The target is 8-oxo-dGTP diphosphatase: MNSPFADPTFEDTIRAAAETDGVERFVVAAVITDGDRMLFLRRPAGEFMAGLWELPSGKVERGERIEQALLREVDEETGLRIDAVEKYLGHFDYTSGSGALTRQLTFEVTVTRTGPVTLTEHDAHEWAGPDEIPAVSDAVRELVTR

The starting design was a 69-residue minibinder: MIVVDKDGNRFEVDKDKKTLKFNGEVAKDVRPDGDDRLYFFIESGKLYLVNIRTDTAEPVKFNPLAFRQ

The predicted pose of the binder on its target:
């Protein structure tokens, strides 16, 4: 499979569609795979939704390309380095804390090594097979079980 | 406020105290959003937006980033 970013028009197509839909902001998220296992991160105690498992994700910054943001967020949140972006898995929209309509773009990726995982914003990680997916949001579950 | 959603879930809000009961039990993972709205999260991974002005309760899509400090 070719990376979605091998198509030089991919990002422009995404941004044009987002503009048409009134999307104000992007978040990238990574389904980091090792065979049939996927990496999930657990939200720390003491916060709203403590204990929810989620994908590594983060905001696309002003002036930042989508692929650049994806590579950066995986490194920042897990310490892992993306080897290949395998698939664009699609998007969903939500309202951010500031009220901005936000589009999460989710990508399947592989990494150069599966460990060690170094957490900066989460309190646990788990490599989970398709029958062992932890408690994630419905939107994430739909994306990873397609 | 009392709302029953299409799945049969019962939301009971005391508008003065801004407390929520979900299916008869006091909800624990609730976050106010202004004067008229509450977010309510359940461990199955669902987030509800409860609006006490419009008397509605509906699941919403989210990324937890929206609720980080």
């Amino acid at each position: 499979m070719n990376s979605p970013f091998a198509d030089p028009t991919f990002e422009d197509t995404i941004r044009a569609a987002a503009e048409t839909d009134g999307v104000e902001r992007f978040v990238v998220a990574a389904v980091i795979t090792d065979g049939d296992r996927m990496l999930f991160l657990r939200r720390p105690a003491g916060e709203f939704m403590a204990g929810l498992w989620e994908l590594p994700s983060g905001k696309v910054e002003r002036g930042e390309r989508i692929e650049q943001a994806l590579l950066r967020e995986v490194d920042e949140e897990t310490g892992l380095r993306i080897d290949a972006v395998e698939k664009y898995l699609g998007h969903f929209d939500y309202t951010s804390g500031s009220g901005a309509l936000t589009r999460q773009l989710t990508f399947e990726v592989t990494v150069t090594r599966t460990g060690p995982v170094t957490l900066t914003e989460h309190d646990a990680h788990e490599w989970a097979g398709p029958d062992e997916i932890p408690a994630v949001s419905d939107a994430v579950r739909e994306l990873v079980t397609r | 406020m009392i709302v029953v959603d299409k799945d049969g879930n019962r939301f009971e809000v005391d508008k003065d105290k801004k407390t929520l009961k979900f299916n008869g039990e006091v909800a624990k993972d609730v976050r106010p959003d202004g004067d008229d709205r509450l977010y309510f999260f359940i461990e199955s991974g669902k987030l509800y937006l409860v609006n006490i002005r419009t008397d509605t309760a509906e699941p919403v899509k989210f990324n937890p980033l929206a609720f980080r400090q």

The site on the target included a loop bearing Phe48 and Met49, strand residues such as Leu52, Glu54, Ser57, Phe92 and Gln104, and a helix carrying Asp138. The binder met it with several strands and a C-terminal loop. All structures and binding effects here were computed, not measured, and may be mistaken. Each variant was made from the best design so far, called the parent sequence.

The first variant changed binder Asp29 to Ser, Phe41 to Asp, Asn63 to Val and Arg68 to Leu. On the target, the first two had touched Phe48 and Met49, the third had hydrogen-bonded to Ser57 and Gln104, and the last had formed salt bridges with Glu54 and Glu121. Carrying these edits, the binder was predicted to be far weaker. It had no reliable placement, perhaps because nonpolar and polar contacts were removed together.

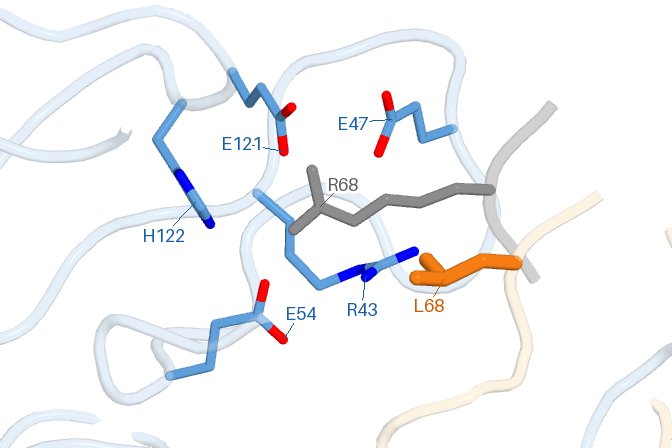
Arg68 to Leu near target Arg43, Glu54 and Glu121, with the old side chain gray, the new one orange and target residues blue. These views use one predicted model apiece and draw its polar contacts as dashes; some don't hold up in repeat predictions, and the text doesn't count them.

Next came Phe62 to Asn, Ala66 to Gly, Phe67 to Leu and Arg68 to Leu, all in the binder's terminal loop. Both rings had rested against target Met49, and the alanine against target Ser96. With these edits, the target was expected to be held far more weakly. The complex was uncertain, but losing two rings and the arginine's salt bridges could explain the drop.

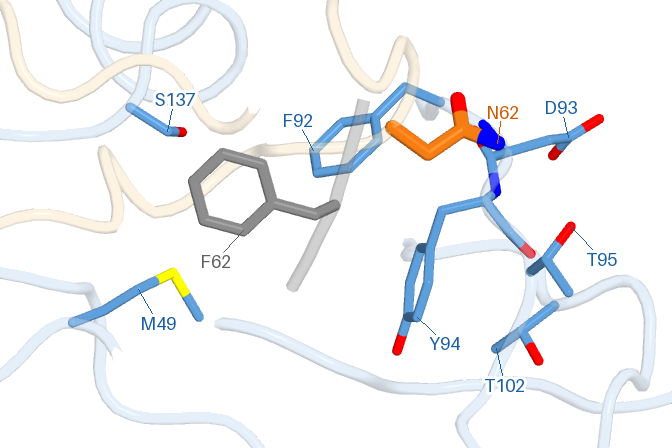
Phe62 to Asn, laid onto the parent's pose near target Met49, Tyr94 and Ser137.

Asp29 to Ser and Arg31 to Ala altered two neighbors of target Phe48. They came with Asn63 to Ala and Pro64 to Asp, where the proline had touched target Arg43, Met49 and Glu54. The prediction was much looser binding, with no settled arrangement. One possible cause was the new acid near target Glu54.

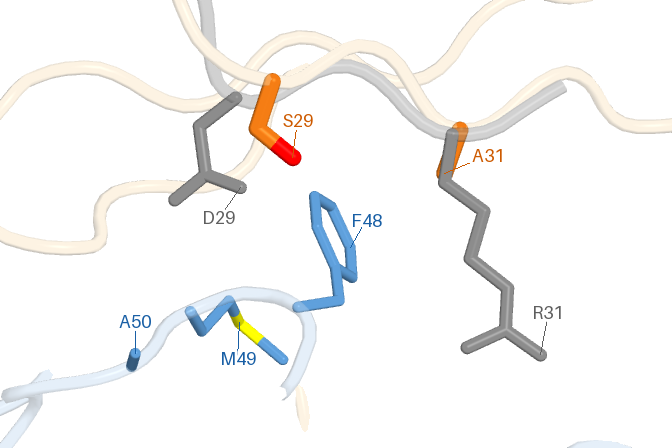
Asp29 to Ser and Arg31 to Ala, laid onto the parent's pose by target Phe48 and Met49.

Arg31 to Leu and Leu65 to Met changed a strand residue beside target Phe48 and a loop residue against target Val27 and Gly58. In this variant, the modelled interaction was preserved, and the parent sequence stayed. Both replacements kept those partners, suggesting that other flexible or nonpolar side chains could serve.

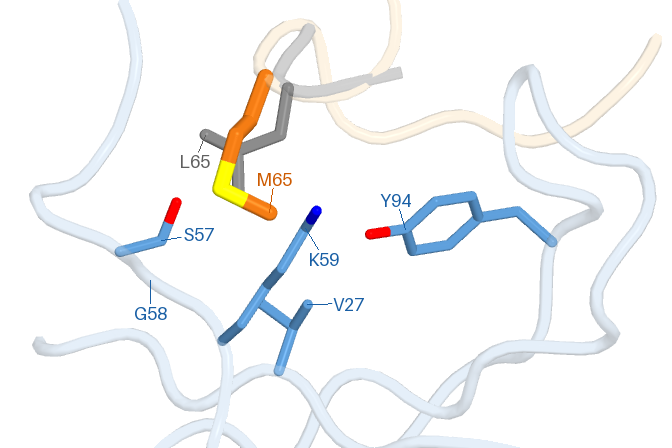
Leu65 to Met near target Val27, Ser57 and Gly58.

Val30 to Pro was paired with Phe41 to Gln. The valine had only grazed target Phe48, while the ring had lain against target Phe48, Met49 and Leu52. The resulting binder was predicted to be far weaker and could not be placed reliably. Proline can disrupt a strand and glutamine suits a greasy patch poorly, so either could be responsible.

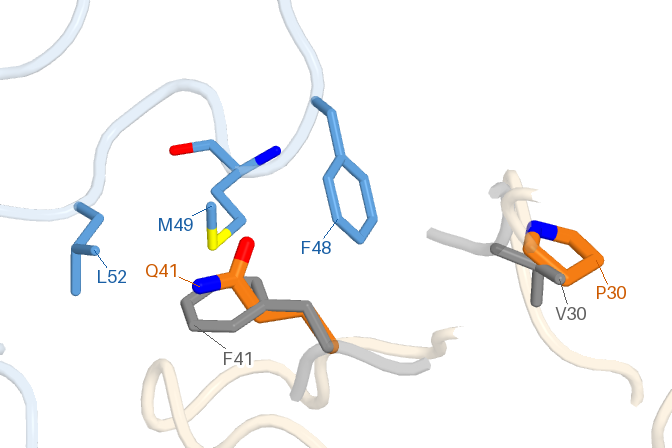
Phe41 to Gln and Val30 to Pro, laid onto the parent's pose by target Phe48, Met49 and Leu52.

Another variant combined Phe41 to Leu, Gly45 to Leu, Lys61 to Leu and Asn63 to Ser. The glycine had skimmed target Leu52 and Ser137, and the lysine had leaned on target Phe92. A far weaker hold was expected. Without a dependable structure, the cause remained open.

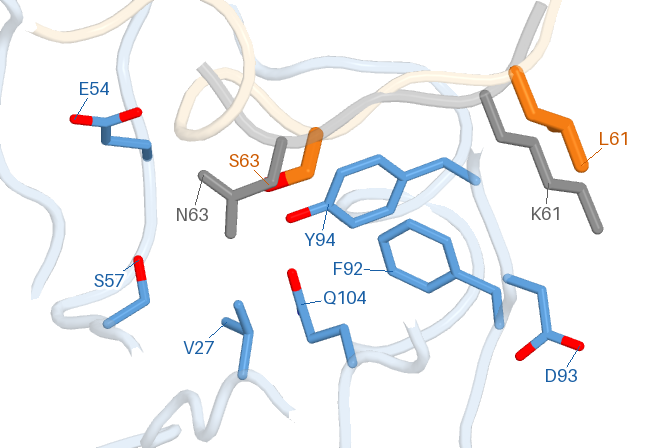
Asn63 to Ser and Lys61 to Leu near target Ser57, Phe92 and Gln104.

Arg31 to Tyr, Phe41 to Ile and Phe67 to Leu replaced three residues around target Phe48, while Arg68 to Glu reversed a charge. Computed binding was much looser, and the geometry was unresolved. An acid facing target Glu54 and Glu121 may have compounded the loss of the phenylalanines.

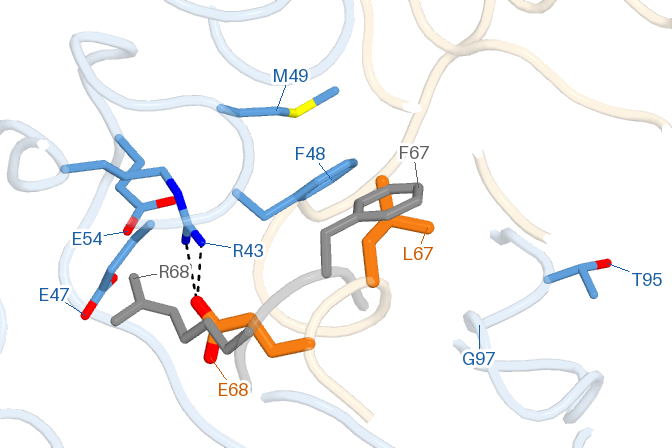
Arg68 to Glu and Phe67 to Leu near target Phe48, Met49 and Glu54.

Lys61 to Leu and Asn63 to Ser were then tried as a pair, opposite target Phe92 and Ser57 respectively. The modelled interaction was weakened, though less than when positions 41 and 45 also changed. Placement was again uncertain, but serine may be too short to reproduce asparagine's hydrogen bonds.

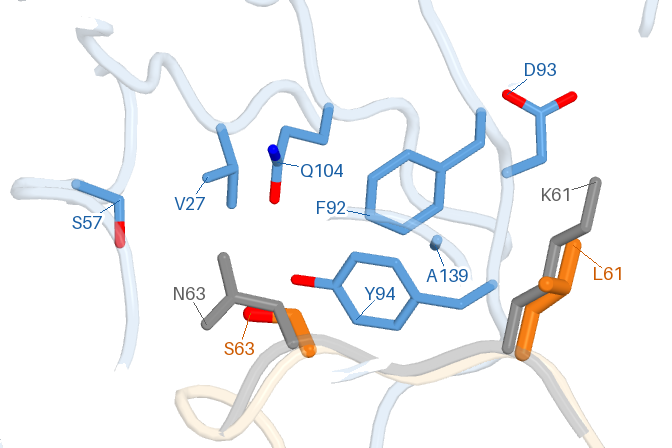
Asn63 to Ser and Lys61 to Leu beside target Ser57, Phe92, Tyr94 and Gln104.

Arg31 to Lys, beside target Phe48, came with Phe40 to Ala, at a strand position without lasting target contact. Carrying both, the binder was predicted to be stronger, and it became the parent sequence. Lysine still touched target Phe48 and alanine found no partner, so the contacts did not explain the gain.

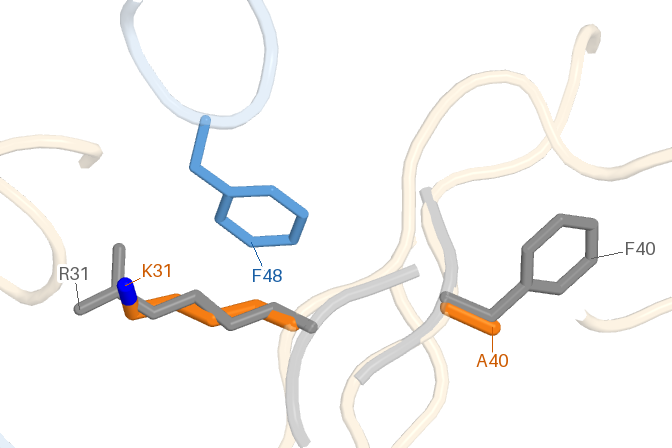
Arg31 to Lys and Phe40 to Ala, with target Phe48.

The next edits were Gly45 to Leu, Lys61 to Leu, Leu65 to Gln and Gln69 to Asn. On the target, the first position had brushed Ser137, the second had touched Phe92, the third Val27, Ser57 and Gly58, and the last nothing consistently. The target was expected to be held more tightly, and all four edits were kept.

Binder Leu45 now reached target Leu52 and Ala135, and binder Leu61 stayed against target Phe92. Binder Gln65 hydrogen-bonded to the target's Glu77 and Ser57 backbone, although binder Ala66 lost contacts with target Ser96 and Gly97. The added nonpolar surface or the new bonds may have helped. Since Leu61 was tolerated here, Asn63 to Ser looked the likelier problem in the earlier pair.

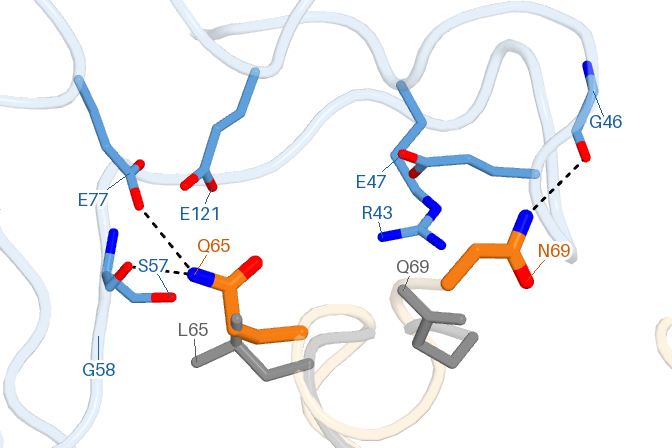
Leu65 to Gln and Gln69 to Asn, with target Ser57, Gly58 and Glu77.

Val26 to Pro, in a loop, and Ile42 to Leu, in a strand, changed residues with no regular target partner. The prediction was tighter binding, and both joined the parent sequence. Neither new residue engaged the target, so any explanation, such as a stiffer binder loop, is a guess.

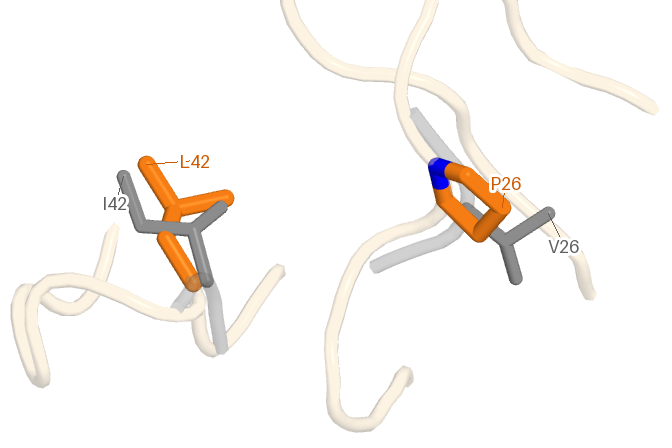
Val26 to Pro and Ile42 to Leu, with no target residue close enough to draw.

Phe41 to Leu and Arg68 to Ser revisited the ring on the nonpolar patch and the arginine, by now paired with target Glu47, Glu54 and Glu121. In this variant, the computed interaction was weakened. Leucine kept target Met49 but lost target Phe48 and Leu52, while serine traded the salt bridges for a hydrogen bond to target Arg43. Both side chains probably lacked reach, and serine also lacked the charge.

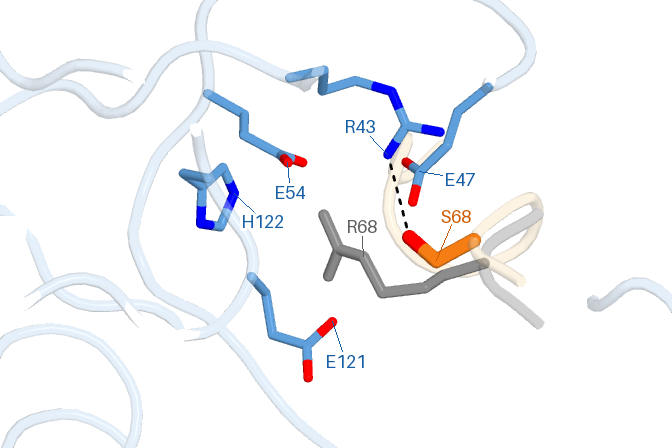
Arg68 to Ser among target Arg43, Glu47, Glu54 and Glu121.

Asp29 to Asn and Leu47 to Ala changed two strand residues touching target Phe48. The aspartate had also hydrogen-bonded to the backbone of target Met49. This binder was predicted to be far weaker, with no clear docking position. A neutral amide may accept that bond less well, and alanine may have left a gap.

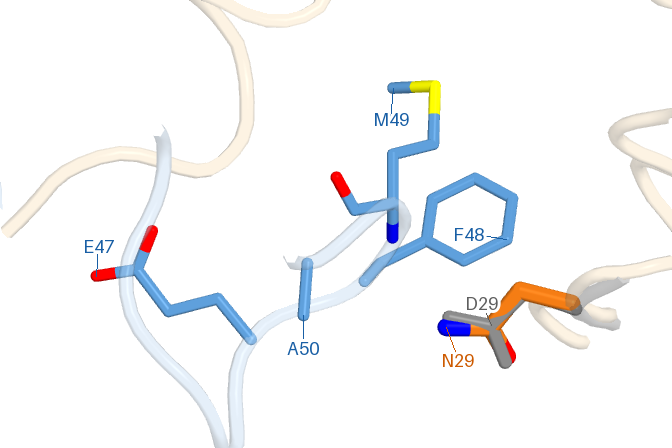
Asp29 to Asn, laid onto the parent's pose near target Phe48 and Met49.

Asp29 to Phe replaced the same aspartate, alongside Leu61 to Arg opposite target Phe92. With these edits, a weaker hold was expected. Arginine kept its neighbor and added a salt bridge to target Glu142. However, the new ring hardly met target Phe48, which exchanged binder Lys31 and Tyr39 for binder Lys28 and Val30. Losing the backbone hydrogen bond plausibly outweighed the gains.

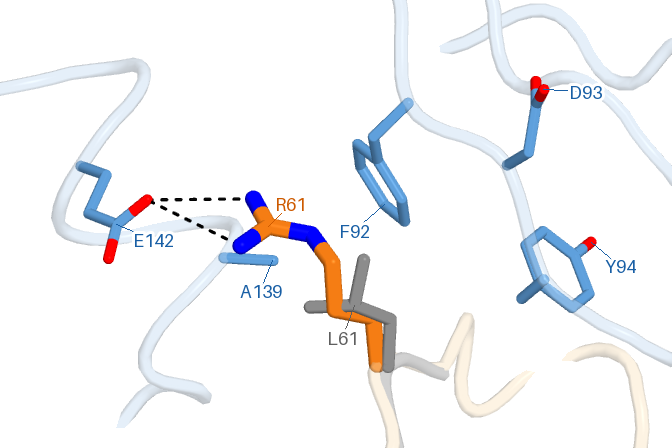
Leu61 to Arg near target Phe92 and Glu142.

Asp29 to Phe returned with Val30 to Ala, Leu45 to Phe and Gln65 to Ile. The leucine had covered target Leu52 and Ala135, and the valine had grazed target Phe48. The glutamine by now only brushed target Ser57 and Glu77, casting doubt on its earlier bonds. Predicted binding was much looser. No trustworthy complex emerged, though losing the aspartate and adding two bulky rings could have spoiled the fit.

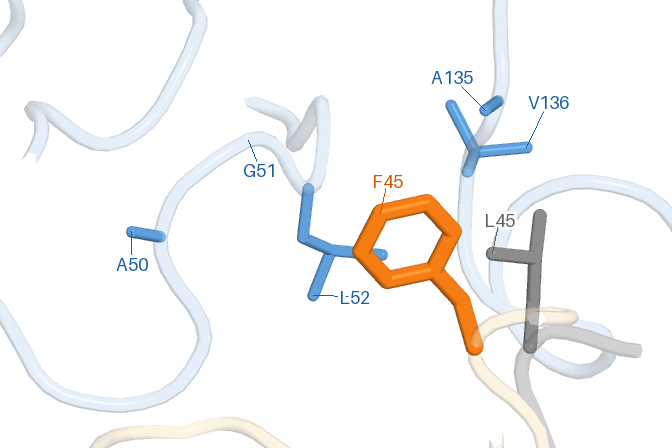
Leu45 to Phe near target Leu52, Ala135 and Val136.

Val4 to Ile and Asp55 to Lys altered strand positions lacking sustained target contact. The modelled interaction was essentially unchanged, and neither edit was kept. Both new residues stayed out of the interface, which probably explains the tie.

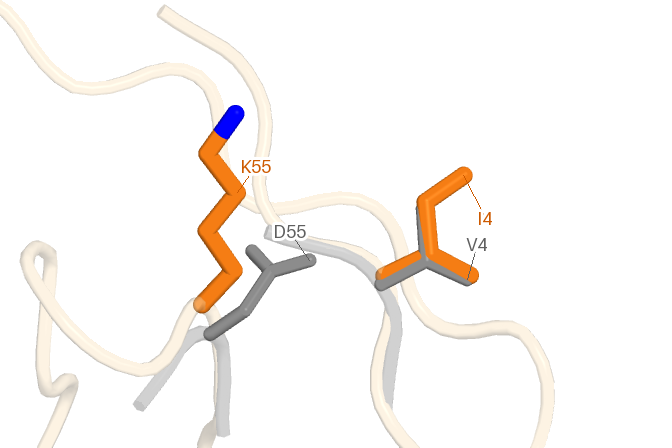
Val4 to Ile and Asp55 to Lys, with no target residue near enough to show.

Phe62 to Glu removed a ring lying against target Met49, Leu52 and Ser137, while Ala66 to Gly trimmed a residue lightly touching target Tyr94. Carrying these edits, the binder was predicted to be far weaker. Glutamate only skimmed target Ser137 and Ala139, and binder Asn63 lost its bond to target Ser57, although binder Gln65 gained one. A charge was probably a poor substitute for the ring on this nonpolar surface.

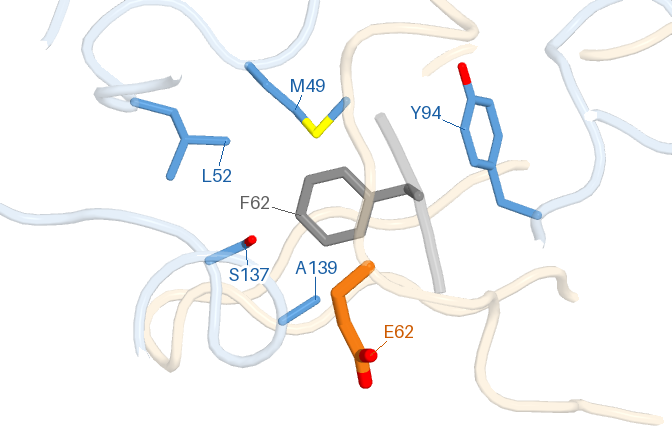
Phe62 to Glu near target Met49, Leu52 and Ser137.

The best design carried Val26 to Pro, Arg31 to Lys, Phe40 to Ala, Ile42 to Leu, Gly45 to Leu, Lys61 to Leu, Leu65 to Gln and Gln69 to Asn. It was predicted to bind far better than the start, with a confidently modelled interface.

Its sequence was: MIVVDKDGNRFEVDKDKKTLKFNGEPAKDVKPDGDDRLYAFLESLKLYLVNIRTDTAEPVLFNPQAFRN

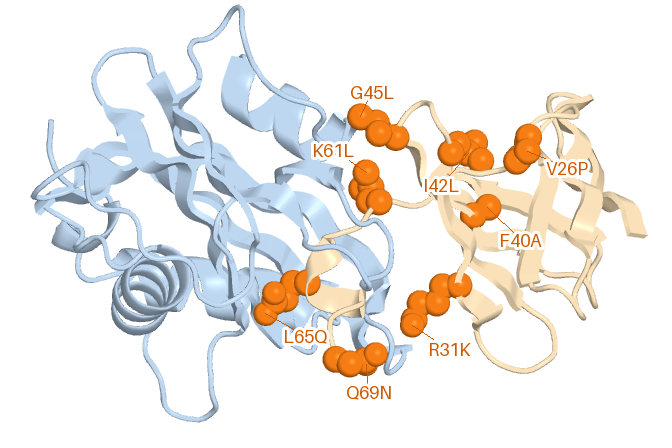
The final complex, with the target pale blue, the binder pale orange and side chains that differ from the start as orange spheres.

The predictions favor a binder that covers target Phe48, Met49 and Leu52 with aromatic and other nonpolar side chains, here binder Tyr39, Phe41, Leu45, Leu47, Phe62, Pro64 and Phe67. Around them, they favor specific polar partners: binder Asp29 for the target's Met49 backbone, binder Asn63 for target Ser57 and Gln104, and binder Arg68 for the target's glutamate cluster. Binder Lys46 paired with target Asp138 but was never varied.

Binder positions 31, 61 and 65 accepted more than one kind of side chain, and edits outside the interface also improved the prediction. The changes to avoid appear to be shrinking the interface rings or making them polar, replacing Asp29 or Asn63, and removing the positive charge at 68. Since every variant combined edits, each of these preferences remains an inference.